Engineer: The target is a transposase family protein.

Target sequence: MTYEQVKSLKSEDFKRLCGVRPDTFNEMLEVVRSLHRTKQKTGRPGKLSLEDQLLMTLEYWREYRTYFHIGQSWGVNESTAYRIIRKIEDTLTKSAYLLFFG

Starting nanobody, numbered sequentially: EVQLVESGGGVVQPGRSLRLSCAASGFTISDYIMHWVRQAPGKGLEWIGNIYPRRSTYYNPSLKSLVTISRDDSTNTLYLQMNSLRAEDTAIYYCARQGNLFEDDFRRPIDSWGKGTLVTVSS

Analyst: Every structure and binding effect here is computed rather than measured.

Engineer: What happens with Y to D at position 52 and R to K at 107?

Analyst: Computed binding goes down sharply, so the starting design remains the template. In CDR2, Y52 lies against target W61 and E89 and hydrogen-bonds to T93, while R107 in CDR3 forms a salt bridge with target E27. The variant has no reliable pose, but replacing a ring with a negative charge beside target E89 is a plausible cause.

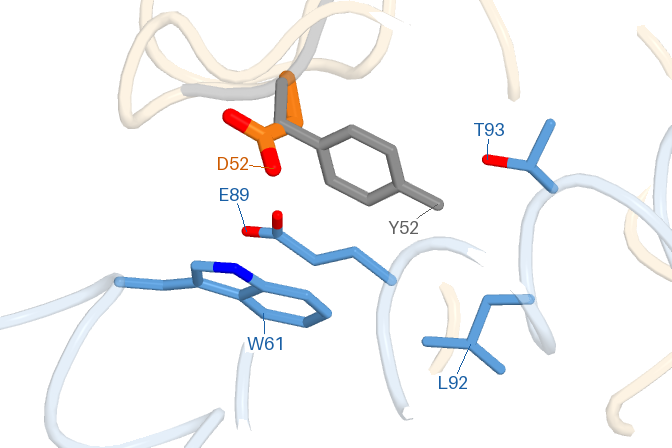
Y to D at 52, overlaid on the earlier pose, with the old side chain gray, the new one orange and target W61, E89, L92 and T93 blue. Dashes in these pictures mark polar contacts in a single prediction; a bond that most other predictions lack is treated as absent in the text.

Engineer: And S to L at 56, with L to I at 101?

Analyst: Computed binding is essentially unchanged, and neither edit is kept. I101 in CDR3 reaches target M28 as well as W61, but leucine cannot make the hydrogen bond from S56 to target E89. Gains and losses may cancel.

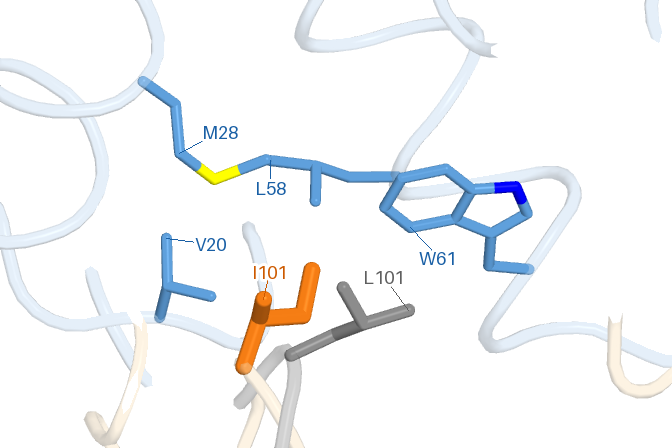
L to I at 101, with target V20, M28, L58 and W61.

Engineer: What about R to V at 54 and S to H at 56?

Analyst: The pair is predicted to destabilize the complex greatly. R54 in CDR2 hydrogen-bonds to the target backbone at Y60, E63 and R65, which valine's short, nonpolar side chain cannot do. The bond from S56 to target E89 may also be lost, though no dependable pose emerges to show it.

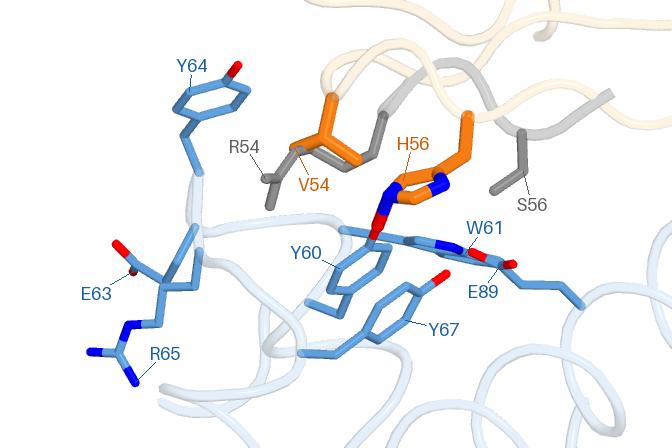
R to V at 54 and S to H at 56, with target Y60, E63, R65 and E89.

Engineer: How does Y to F at 52 fare alongside L to I at 101?

Analyst: Computed binding goes up, and this becomes the template. F52 gives up tyrosine's hydrogen bonds but still rests on target W61 and E89, suggesting that the ring matters more than the hydroxyl. I101 again reaches target M28, and CDR3 gains polar contacts with target K15 and T24. Neither edit appears alone, so the credit stays with the pair.

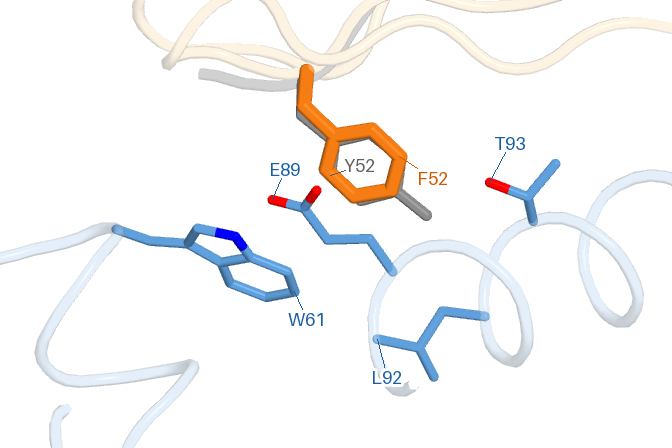
Y to F at 52, with target W61, E89, L92 and T93.

Engineer: What do S to T at 56 and F to Y at 106 do?

Analyst: They are predicted to destabilize the complex and are dropped. F106 in CDR3 meets target E27 and the hydrophobic M28, V31 and L92, whereas Y106 lies against T24 and E27, perhaps because its hydroxyl prefers polar surroundings. T56 loses the bond to target E89 despite retaining a hydroxyl.

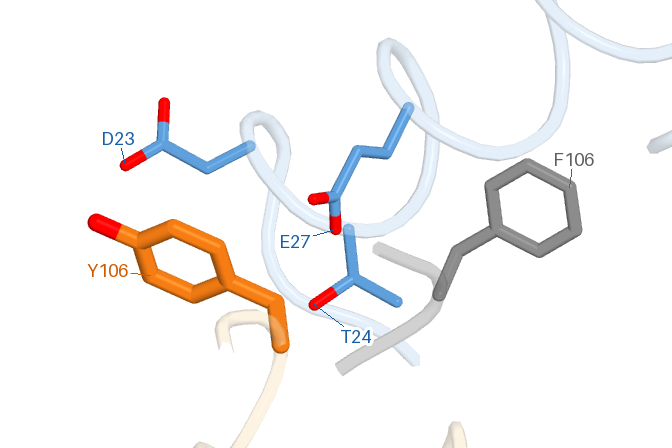
F to Y at 106, with the old binder overlaid on the new pose near target D23, T24 and E27.

Engineer: And H to V at 35, with R to Q at 54?

Analyst: Computed binding goes down, so the template stands. Q54 keeps a hydrogen bond to the backbone of target Y60 but loses R65 and Y64, consistent with its shorter reach. H35 in CDR1 only grazes target F100, and V35 makes no lasting contact, though that edit could still contribute.

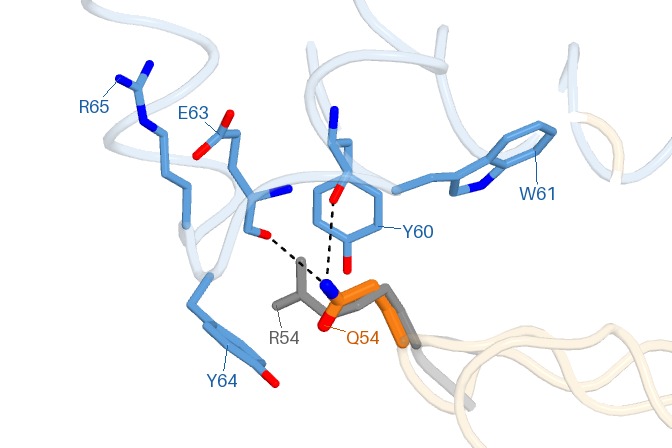
R to Q at 54, with target Y60, W61, E63, Y64 and R65.

Engineer: What comes of Y to H at 32 and D to Y at 104?

Analyst: This variant is predicted to stabilize the complex, and both edits enter the template. The contacts do not explain why. Position 32 in CDR1 has no persistent target contact before or after. In CDR3, Y104 merely brushes target E27, giving up aspartate's salt bridges to target K15 and R21, and binder R107 loses its salt bridge too. Those charge pairs appear dispensable.

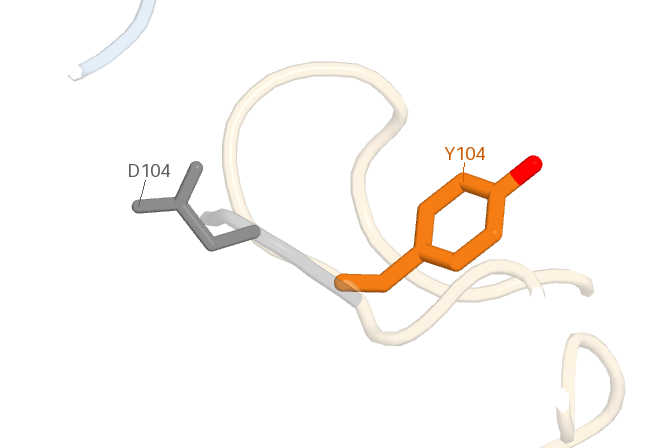
D to Y at 104, with the old binder overlaid on the new pose and no target residue near enough to draw.

Engineer: How about S to P at 56 and F to L at 106?

Analyst: Computed binding goes down steeply, and both are discarded. L106 touches target E27 in place of M28, V31 and L92, so a smaller hydrophobic side chain seems a poor substitute for the ring. Proline removes the hydrogen bond to target E89 and may also strain CDR2.

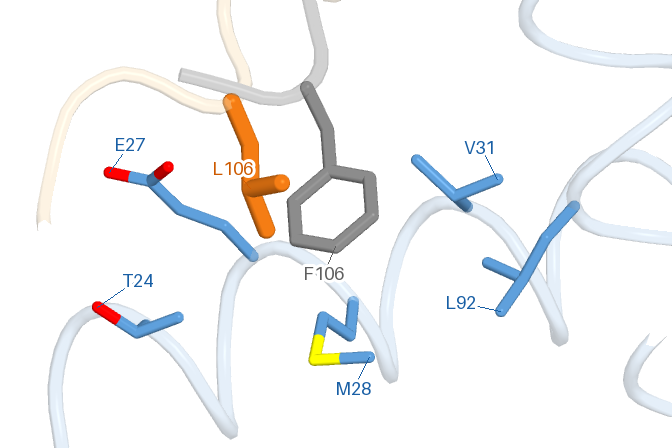
F to L at 106, with target T24, E27, M28, V31 and L92.

Engineer: What about P to M at 53 and I to F at 110?

Analyst: Together they are predicted to stabilize the complex, giving a new template. M53 in CDR2 reaches target W61, where proline has no regular contact. F110 in CDR3 covers target F100 and F101, while isoleucine meets only F100. Both add nonpolar contact with aromatic side chains, and either or both could account for the gain.

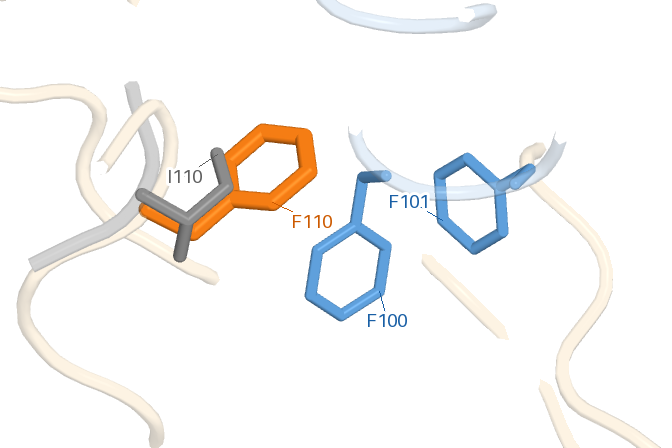
I to F at 110, with target F100 and F101.

Engineer: And R to A at 54, with F to K at 102?

Analyst: Computed binding goes down, leaving the template as it is. F102 in CDR3 nestles among target G19, V20, L58, W61 and R62, while K102 only skims K15, G19, V20 and R21. A positive charge probably suits this largely nonpolar site and its basic neighbors poorly. A54 also loses both hydrogen bonds to the target backbone.

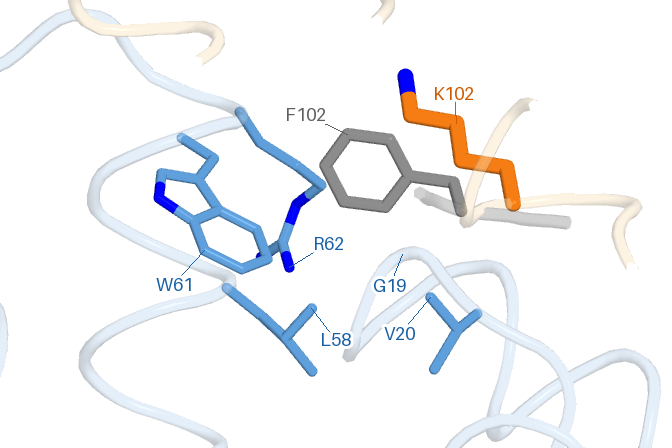
F to K at 102, with target G19, V20, L58, W61 and R62.

Engineer: What happens with F to V at 102 and F to Y at 106?

Analyst: The variant is predicted to destabilize the complex and is set aside. V102 is nonpolar but no longer reaches target L58, W61 or R62, which suggests that size matters here too. Meanwhile, position 106 trades its contacts in this template, target E27 and L99, for V31 alone.

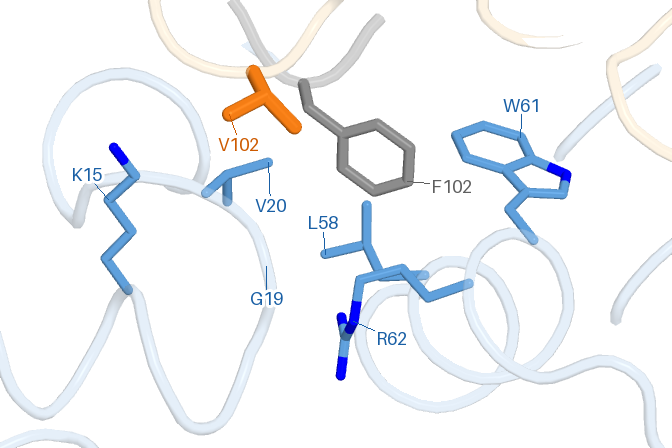
F to V at 102, with target K15, G19, V20, L58, W61 and R62.

Engineer: How do Y to N at 58 and F to Y at 110 compare with the template?

Analyst: Computed binding holds about level, so the template is retained. In CDR2, N58 loses tyrosine's packing against target R86, E89 and D90 but hydrogen-bonds to R86 and T93. Binder S56 and T57 also gain bonds to target R86, possibly compensating. Y110 preserves the contacts with target F100 and F101.

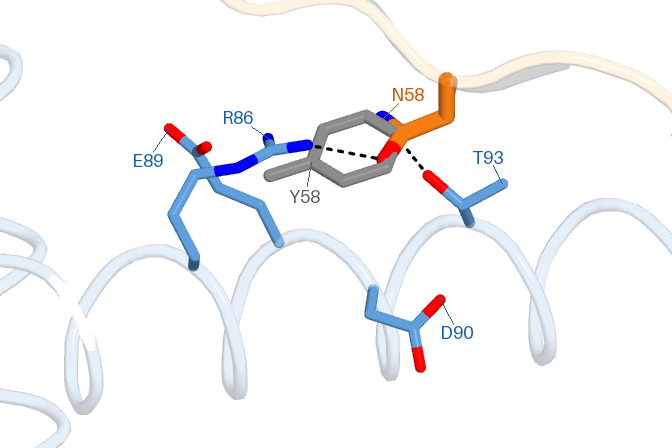
Y to N at 58, with target R86, E89, D90 and T93.

Engineer: What about F to K at 52 and M to F at 53?

Analyst: These edits are predicted to destabilize the complex severely. Template residues F52 and M53 both lean on target W61, and F52 also meets E89. Lysine might in principle pair with that glutamate, but no trustworthy pose results. The lost ring at 52 or the added bulk at 53 could be responsible.

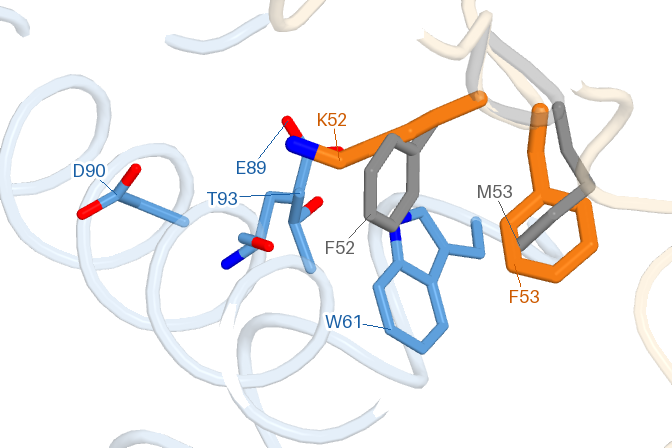
F to K at 52 and M to F at 53, overlaid on the earlier pose near target W61, E89, D90 and T93.

Engineer: And F to G at 52, again with M to F at 53?

Analyst: Computed binding again goes far down, without a reliable pose, and the template stays. Glycine leaves no side chain to cover target W61, and a ring next door evidently does not make up for it. Since both variants carry F53, its effect cannot be separated from that of position 52.

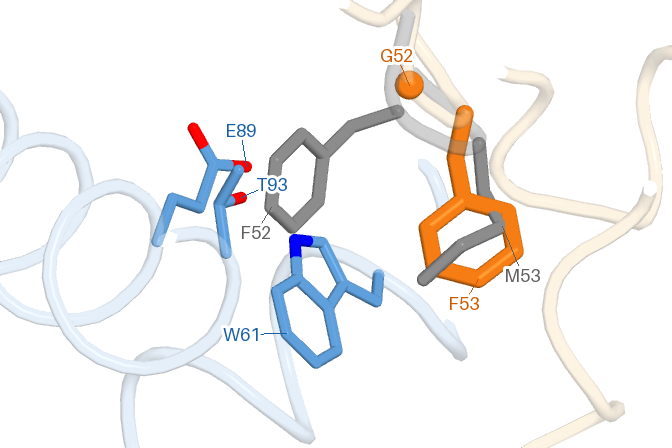
F to G at 52 and M to F at 53, with target W61, E89 and T93.

Engineer: What do R to L at 54 and S to R at 56 give?

Analyst: Computed binding goes down, and neither is adopted. L54 lies against target Y60 and Y64 but lacks arginine's bonds to the backbone. R56 hydrogen-bonds to target Y67 instead of E89 and rests on Y82 and E89. These new contacts apparently fall short of replacing the old ones.

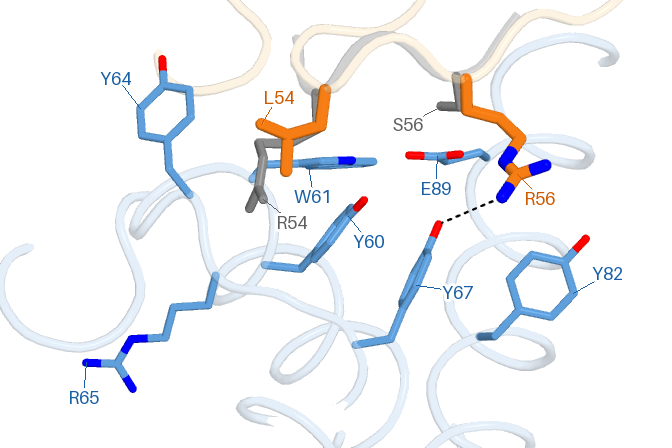
R to L at 54 and S to R at 56, with target Y60, Y64, R65, Y67, Y82 and E89.

Engineer: And F to Y at 102, with P to A at 109?

Analyst: The pair is predicted to destabilize the complex and is not kept. Of phenylalanine's target partners, Y102 retains only G19, and binder I101 loses target M28. The hydroxyl may be hard to bury there. A109 still touches target F100, although removing proline could loosen CDR3.

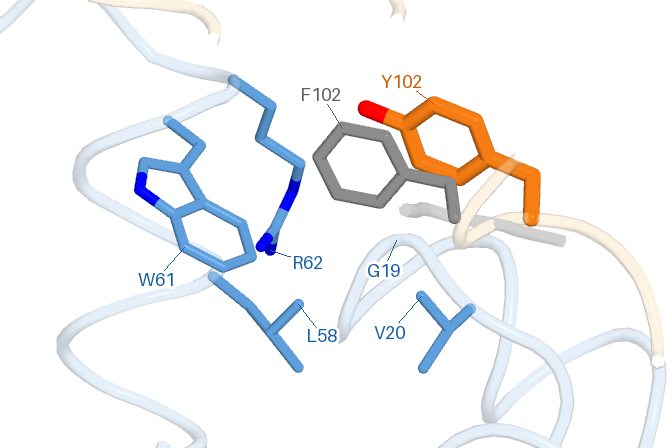
F to Y at 102, with target G19, V20, L58, W61 and R62.

Engineer: Which design comes out best overall?

Analyst: The current template, whose computed binding is far above that of the start. It carries Y to H at 32, Y to F at 52, P to M at 53, L to I at 101, D to Y at 104 and I to F at 110.

Final sequence: EVQLVESGGGVVQPGRSLRLSCAASGFTISDHIMHWVRQAPGKGLEWIGNIFMRRSTYYNPSLKSLVTISRDDSTNTLYLQMNSLRAEDTAIYYCARQGNIFEYDFRRPFDSWGKGTLVTVSS

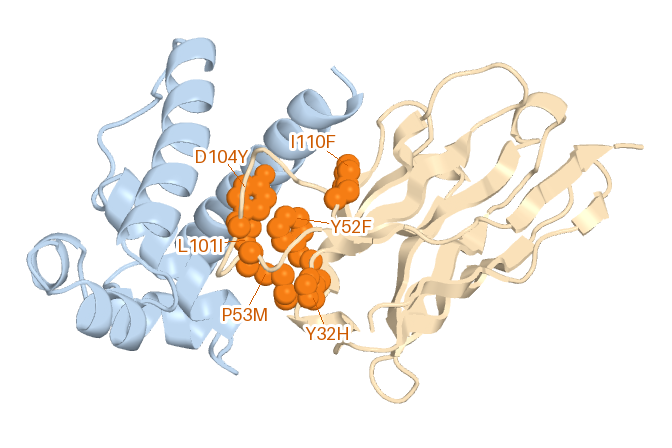
The final complex, with the target pale blue, the binder pale orange and side chains that differ from the start as orange spheres.

Engineer: So what does this target want from a binder?

Analyst: The predictions favor nonpolar coverage of two areas. Around target W61, that means aromatic F52 and F102 supported by aliphatic M53 and I101. At target F100 and F101, it means a ring at 110, alongside P109 and the framework's V37, L45, W47 and W113. Phenylalanine is also preferred at 106.

The favored polar contacts are a long hydrogen-bond donor at 54, arginine, for the target backbone, and a small serine at 56 for target E89. Position 58 appears to accept tyrosine or asparagine, and 104 need not be acidic.

Because the edits come in pairs, each preference is an inference. With that caution, the predictions argue against removing the ring at 52, replacing R54, putting a charge at 102, or making either F102 or F106 smaller or more polar.